# Side-chain preferences of a minibinder against prefoldin subunit alpha

Target, prefoldin subunit alpha from Candidatus Altarchaeota: MKMEPSQDKENQVRGLLYQLEVGRKQLDQLVKQEQMIEGALMEINSTVDALNTLKNQKPGDAIMVQVGAGSFMKAKLEDTENVLVGIGAGMSVEKKIPDAVQALQERRTSLTESLKSLRKTMGELTLRIADLNAQAEKMMGPLA

Starting binder, 82 residues: SKELKEKFKKVFKRLLDNEDFKEIVREAREKNGGDIKEIIKAIFGNEEFWAILSDIQKDSGLSTLDATEAILFVYRELPREQ

Folding the sequences together gives this model.
Amino acid sequence: MKMEPSQDKENQVRGLLYQLEVGRKQLDQLVKQEQMIEGALMEINSTVDALNTLKNQKPGDAIMVQVGAGSFMKAKLEDTENVLVGIGAGMSVEKKIPDAVQALQERRTSLTESLKSLRKTMGELTLRIADLNAQAEKMMGPLA
Amino acid sequence: SKELKEKFKKVFKRLLDNEDFKEIVREAREKNGGDIKEIIKAIFGNEEFWAILSDIQKDSGLSTLDATEAILFVYRELPREQ
């Protein structure tokens, strides 16, 4: 009788399965970050479009302000040269629209570069997970 | 496992039939030679790839995580260009 699985093989398989679990959790976190950055970019694009539209409007022009649950209220533009820009902690600063657009465009560029880098890391991790799966399957055989 | 196979089948067929995706893969292979790590990074770094994946995800009902993992199965089945 000479058929015994080695303790080393059992430990190696357990290690591979642990690395797979960790890898999938890491990939899930990267996917969440990717989706957050995509949302931020969509918000920036929408804001830049809105600010560019304001350049063609005048004080007194009618606008609709959303109050929630599909309801709107009518308002009039007071200032078409400046906007209040949030800086955190519930505080805002006033900026000229061209300066606000430029800052948003710089932010967009930075986030786009971060998104591209994050997505490349997701590809790398996905490839590593696939390699770990192949190694585990070789040591255990196909599961039913 | 049956649910996963069904999800992969839908993504697999859509990607294999997508000419834009095939061009992305072809370009990544050409630029990076046989370096699979760099090829996969180039594919994932391509914004058009993510647009294609999003469309397929909406139609298939796959999570982004599952759709991302299915990409490597599809990549291995694409013919090489030389």

The site spans two helical stretches of the target. One offers Leu27 and Val31 among polar neighbours, and the other presents Met122, Gly123, Thr126 and Leu127 beside the charged Arg119, Lys120 and Glu124. Binder helices 3, 4 and 5 cover this surface. All structures and effects on binding are computational predictions, and none has been measured. Each candidate mutates the incumbent, the best binder so far, and is compared with it.

## Helix 3 and the surface around target Gly123

The first candidate, p.Lys37Arg, replaces a lysine that lies against target Glu124 and forms a salt bridge with it. Upon this mutation, the complex is predicted to form more readily, and the candidate becomes the incumbent. Arg37 keeps the charge but only grazes target Leu127, so the contacts do not explain the gain.

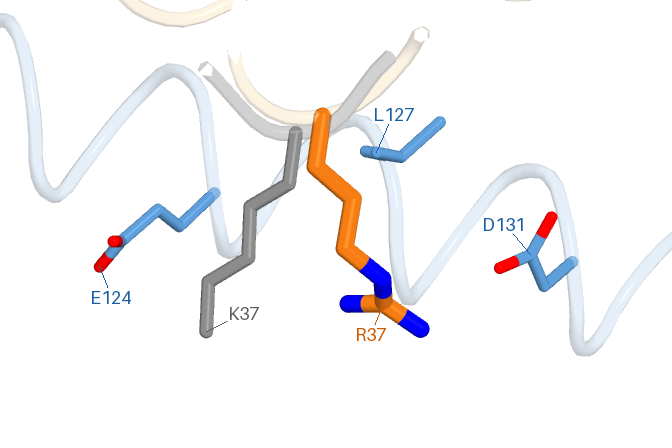
The p.Lys37Arg site with target Glu124, Leu127 and Asp131, showing the old side chain in gray, the new in orange and target residues in blue. These views use one predicted model apiece and draw its polar contacts as dashes; a bond that most other predictions lack is treated as absent in the text.

Binder Phe44 rests on target Met122, Gly123 and Thr126. The p.Phe44Val variant is thought to be far less able to bind, and is discarded. No reliable binding geometry emerges. Glycine leaves an opening on a helix surface, which a broad ring can probably fill and a short valine cannot.

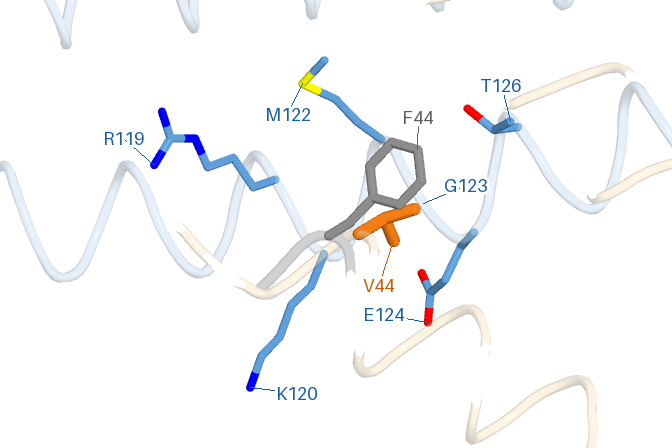
The p.Phe44Val variant overlaid on the earlier pose, near target Met122, Gly123 and Thr126.

## Helices 4 and 5 across the two target stretches

The mutation p.Gln57Met alters a helix 4 residue with no persistent target contact. Once it is introduced, the predicted interaction weakens sharply, and glutamine stays. The binder can no longer be placed with confidence. Contacts offer no explanation, though the polar amide may support the binder's own structure.

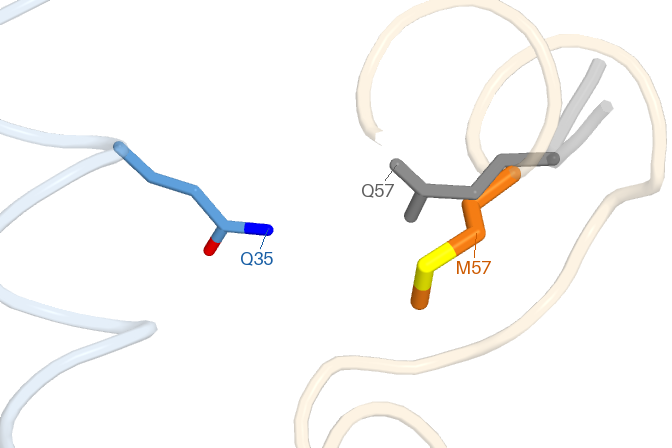
The p.Gln57Met site with target Gln35.

Next comes p.Tyr75Phe, which removes a hydroxyl from a helix 5 residue that also lacks a stable target contact. This binder is predicted to bind much more weakly than the incumbent and is dropped. Its position on the target is uncertain, and a role for the hydroxyl within the binder is only a conjecture.

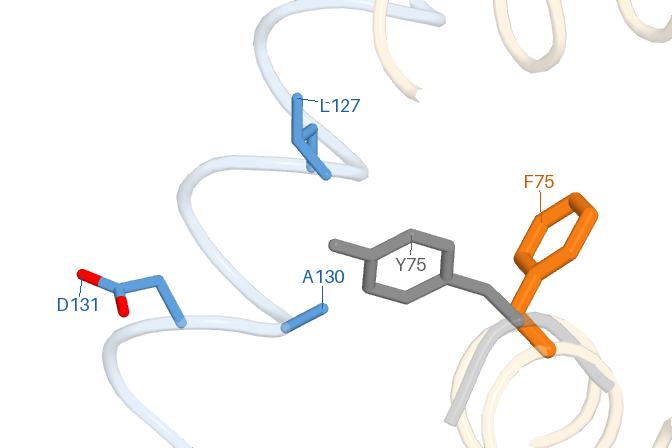
The p.Tyr75Phe site with target Leu127, Ala130 and Asp131.

One candidate combines p.Ala42Glu, p.Ser54Lys and p.Thr64Ala. Of the original residues, only Thr64 consistently engages the target, touching Val31 and hydrogen bonding to Gln35. Introduced into the incumbent, the trio produces a large predicted gain in binding, and all three are carried forward. Glu42 makes no lasting contact, and Ala64 just brushes the threonine's former partners. Lys54 forms salt bridges with target Glu34 and Glu38, despite the like charge of target Arg119 nearby. This pairing plausibly helps, but no mutation can be credited alone.

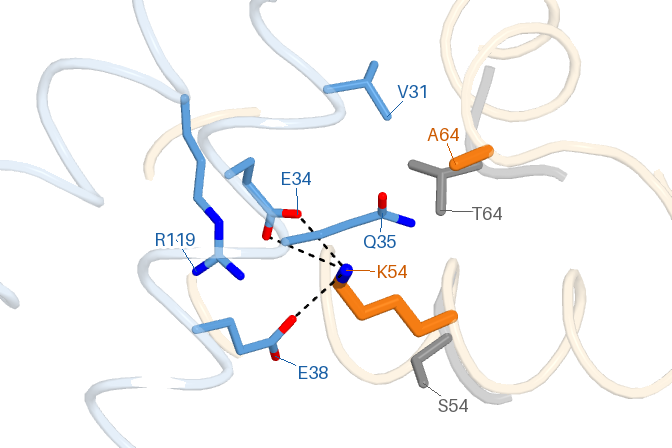
The p.Ser54Lys and p.Thr64Ala sites with target Val31, Glu34, Gln35, Glu38 and Arg119.

In p.Leu72Val, the residue replaced sits against target Thr126, Leu127 and Ala130. Upon this shortening, the modelled complex forms more readily, giving a new incumbent. Val72 keeps those partners, while binder Leu4, Glu69 and Phe73 gain contacts with target Asn133, Ile129 and Ala130, respectively. The smaller side chain may let helix 5 settle closer.

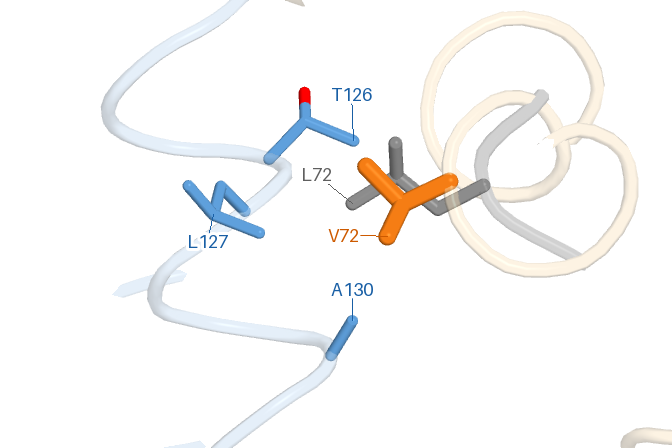
The p.Leu72Val site with target Thr126, Leu127 and Ala130.

Binder Leu65 covers target Leu27 and Asp28. The p.Leu65Ile variant is thought to be about as able to bind, so leucine remains. Isoleucine meets the same residues, suggesting that the position of the branch matters little.

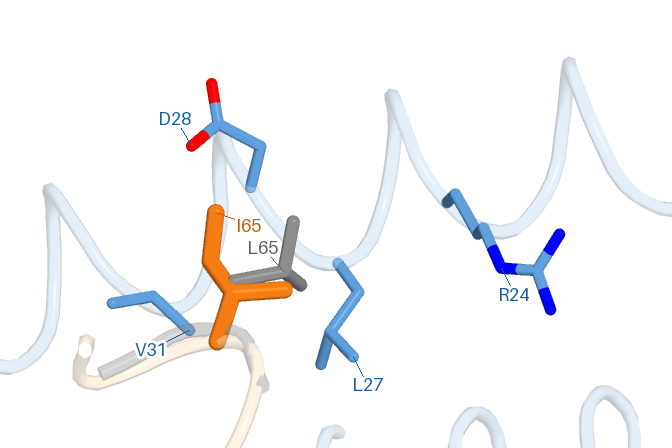
The p.Leu65Ile site with target Arg24, Leu27, Asp28 and Val31.

## The contact face and its surroundings

The charge reversal p.Glu23Arg falls on helix 2, at a residue that makes no regular contact with the target. Once it is introduced, the predicted interaction persists essentially unaltered, and it is not adopted. Arginine also finds no partner, probably because the target is out of reach.

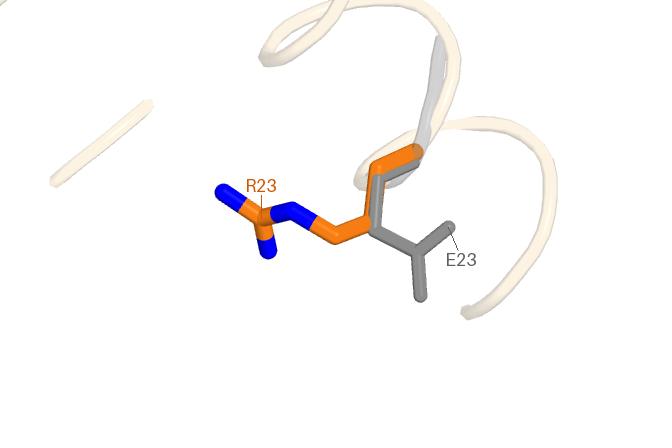
The p.Glu23Arg site, with no target residue near enough to draw.

The following candidate joins p.Ile36Arg, p.Lys41Ala and p.Trp50Ala. Ile36 touches target Leu127, Lys41 lies along target Lys120 and pairs with Glu124, and Trp50 spans target Glu34, Arg119 and Met122. This binder is expected to bind more weakly than the incumbent and is set aside. Arg36 still meets Leu127 and adds a salt bridge to target Asp131. However, Ala41 cannot pair with Glu124, Ala50 reaches only Arg119, and binder Lys54 loses its bridge to Glu34. Lost packing and charge pairing may outweigh the additions, although the individual effects cannot be separated.

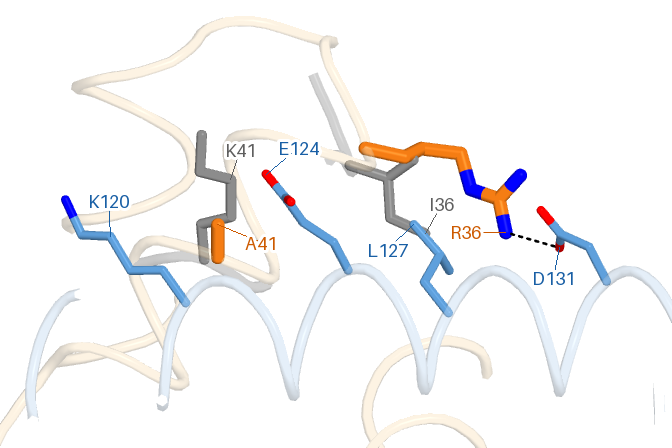
The p.Lys41Ala and p.Ile36Arg sites with target Lys120, Glu124, Leu127 and Asp131.

With p.Ala64Ile, a larger side chain replaces one that only skims target Val31 and Gln35. Introduced into the incumbent, it produces no net change in predicted binding, and alanine is kept. Ile64 packs against both residues, while binder Lys54 loses its packing against target Glu38. Filling this space appears to bring no overall benefit.

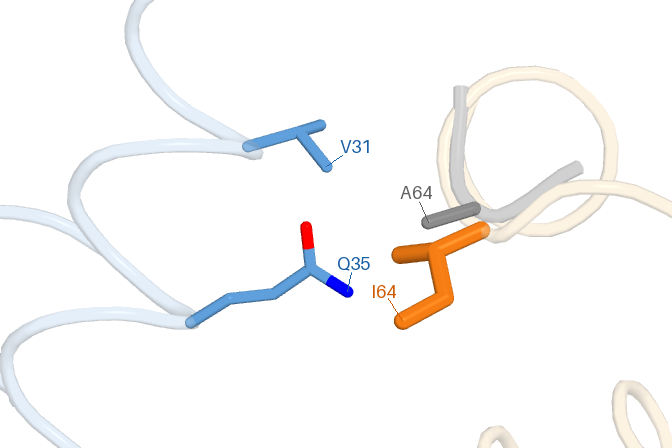
The p.Ala64Ile site with target Val31 and Gln35.

The mutation p.Thr68Met lengthens a residue resting on target Leu27. Upon this change, the complex is predicted to form about as readily, so threonine stays. Met68 also reaches target Met122, but losses elsewhere, including the bridge from binder Lys54 to target Glu34, may offset the added packing.

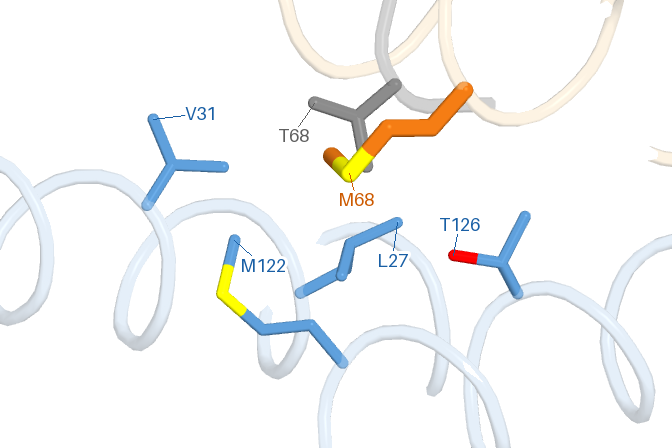
The p.Thr68Met site with target Leu27, Val31, Met122 and Thr126.

Binder Phe73 leans on target Ala130 and Asn133. The p.Phe73Met variant is thought to be just as able to bind, and the incumbent stands. Met73 holds no steady contact, while binder Arg37 gains a salt bridge to target Glu124. Either the ring contributes little or the bridge compensates.

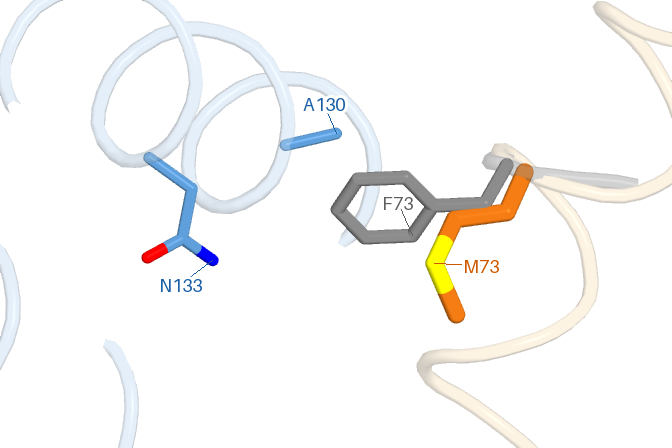
The p.Phe73Met site with target Ala130 and Asn133.

Another candidate carries p.Phe44Gly, p.Trp50Asp and p.Val72Tyr. Phe44 covers target Arg119, Met122, Gly123 and Thr126, Trp50 meets target Glu34, Arg119 and Met122, and Val72 touches target Thr126, Leu127 and Ala130. Once these mutations are introduced, the modelled interaction weakens drastically, and they are rejected. No dependable arrangement of the complex is found. Removing two rings, placing an acid near Glu34 and crowding position 72 could each contribute.

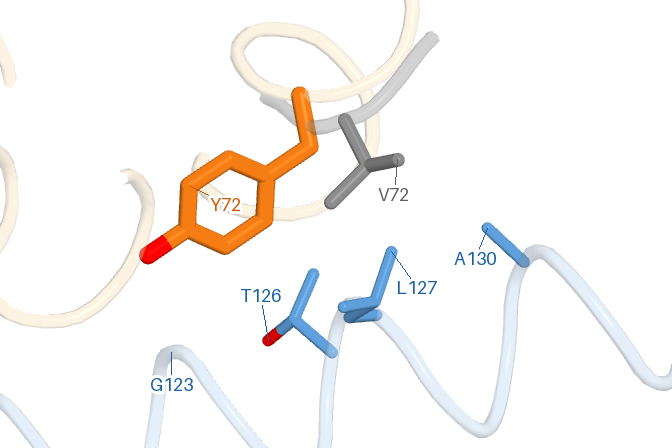
The p.Val72Tyr site overlaid on the earlier pose, with target Gly123, Thr126, Leu127 and Ala130.

## Charged and polar borders of the site

The mutation p.Lys54Arg exchanges the residue bridging target Glu34 and Glu38. This binder is predicted to bind about as strongly as the incumbent, which keeps its lysine. Arg54 preserves both salt bridges, suggesting that either long, positive side chain suits this acidic patch.

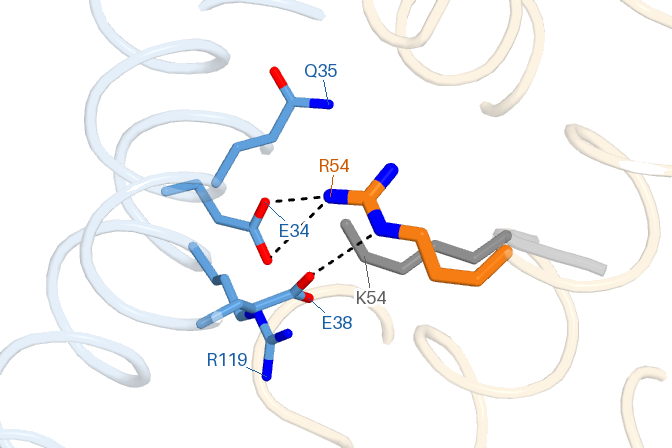
The p.Lys54Arg site with target Glu34, Gln35, Glu38 and Arg119.

On helix 1, p.Leu4Gln replaces a leucine touching target Asn133. Introduced into the incumbent, it leaves predicted binding roughly level and is not retained. Gln4 has no consistent partner, and binder Glu69 and Phe73 lose their contacts with target Ile129 and Ala130 as Glu69 gains one with target Leu27. These peripheral contacts seem dispensable.

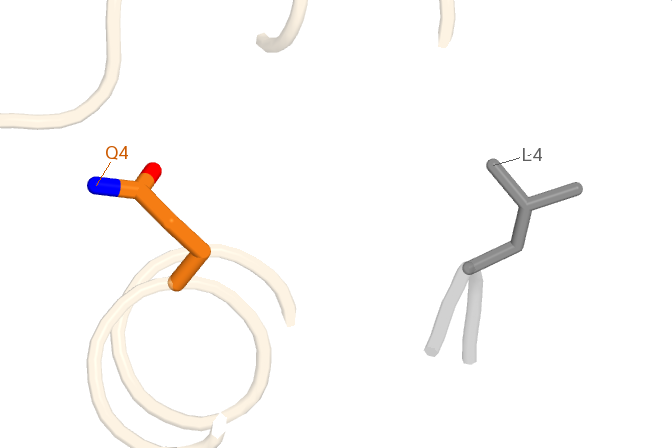
The p.Leu4Gln site, with the old binder overlaid on the new pose and no target residue near enough to draw.

With p.Leu65His, a polar ring replaces the leucine over target Leu27 and Asp28. Upon this substitution, the modelled complex forms about as readily, and leucine is retained. His65 keeps both contacts, reaches target Arg24 and hydrogen bonds to Asp28. The bond may merely balance contacts lost nearby, such as that of binder Thr68 with Leu27.

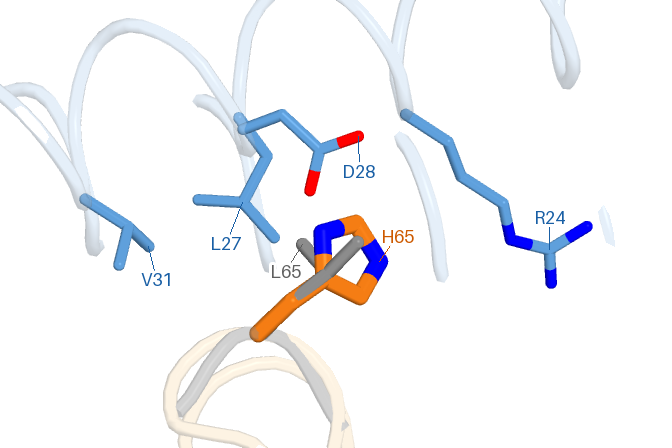
The p.Leu65His site with target Arg24, Leu27, Asp28 and Val31.

The mutation p.Phe73Asn puts a small amide in place of the ring against target Ala130 and Asn133. The variant is thought to be similarly able to bind, leaving the incumbent in place. Asn73 scarcely reaches Ala130, and binder Arg37 again pairs with target Glu124. As with methionine, the ring appears replaceable.

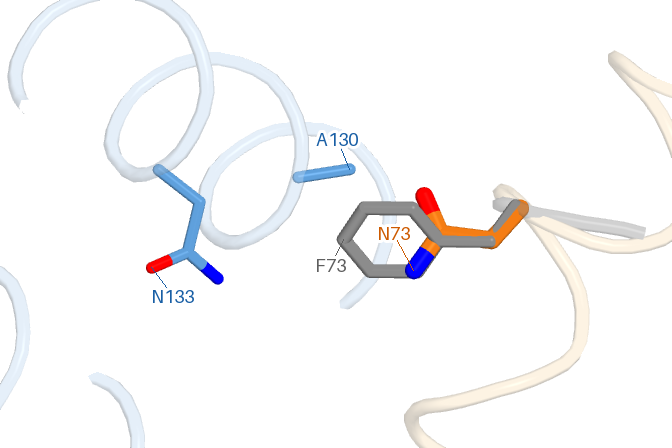
The p.Phe73Asn site with target Ala130 and Asn133.

In p.Leu65Tyr, a larger ring takes the leucine's place on target Leu27 and Asp28. Once it is introduced, the predicted interaction weakens, and it is discarded. Tyr65 touches the same target residues as histidine but lacks its hydrogen bond, while binder Thr68 loses contact with Leu27 and binder Glu69 no longer packs against target Arg24. Since isoleucine and histidine are tolerated, tyrosine may be too bulky.

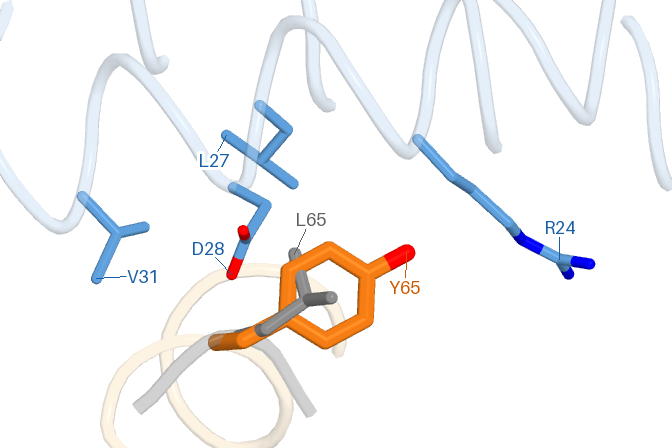
The p.Leu65Tyr site with target Arg24, Leu27, Asp28 and Val31.

A further candidate groups p.Lys41Leu, p.Phe44Leu and p.Trp50Phe. Lys41 pairs with target Glu124 and touches Lys120, Phe44 covers the target surface around Gly123, and Trp50 spans target Glu34, Arg119 and Met122. This binder is expected to bind far more weakly than the incumbent and is dropped. It has no well-defined placement on the target. All three replacements are hydrophobic, so size, shape or the lost charge may matter, though no single cause is isolated.

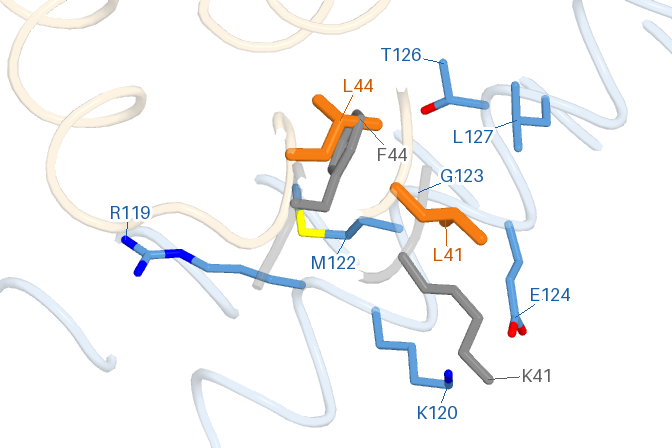
The p.Phe44Leu and p.Lys41Leu sites with target Arg119, Lys120, Met122, Gly123, Glu124, Thr126 and Leu127.

## The interface as a whole

The best design carries p.Lys37Arg, p.Ala42Glu, p.Ser54Lys, p.Thr64Ala and p.Leu72Val. It is predicted to bind far better than the starting binder, with a confidently modelled interface.

Final sequence: SKELKEKFKKVFKRLLDNEDFKEIVREAREKNGGDIREIIKEIFGNEEFWAILKDIQKDSGLSALDATEAIVFVYRELPREQ

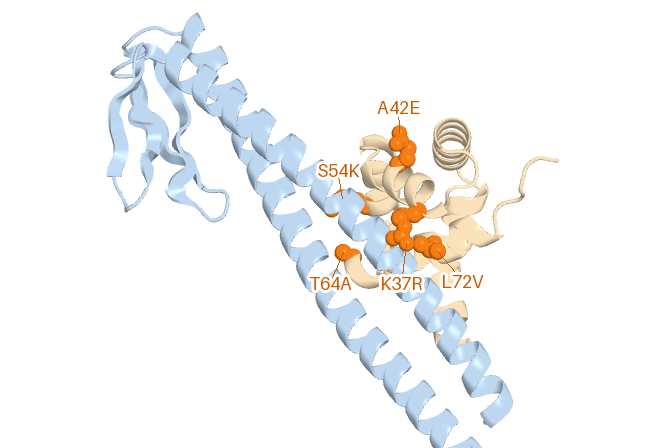
The final complex, with the target pale blue, the binder pale orange and side chains that differ from the start as orange spheres.

The predictions favor a hydrophobic centre, with binder Phe44 over target Gly123 and Met122, Trp50 beside it, and a compact Val72 against target Thr126, Leu127 and Ala130. Binder Ile36 and Ile40 extend this patch. Around it, they favor complementary charges: Lys41 toward target Glu124, and lysine or arginine at position 54 toward target Glu34 and Glu38. The evidence for Trp50, Lys41 and the benefit of a positive residue at 54 comes from combined mutations. Binder Glu69 and Arg76 add salt bridges to target Arg24 and Asp131, although neither is tested.

Arginine is preferred to lysine at binder position 37, and position 65 suits a medium-sized side chain over target Leu27. Positions 4, 23, 64, 68 and 73 tolerate the replacements tried without predicted gain. The predictions argue against shrinking Phe44, placing tyrosine at 65, or stripping the polar groups from Gln57 and Tyr75, even though those two make no steady contact with the target.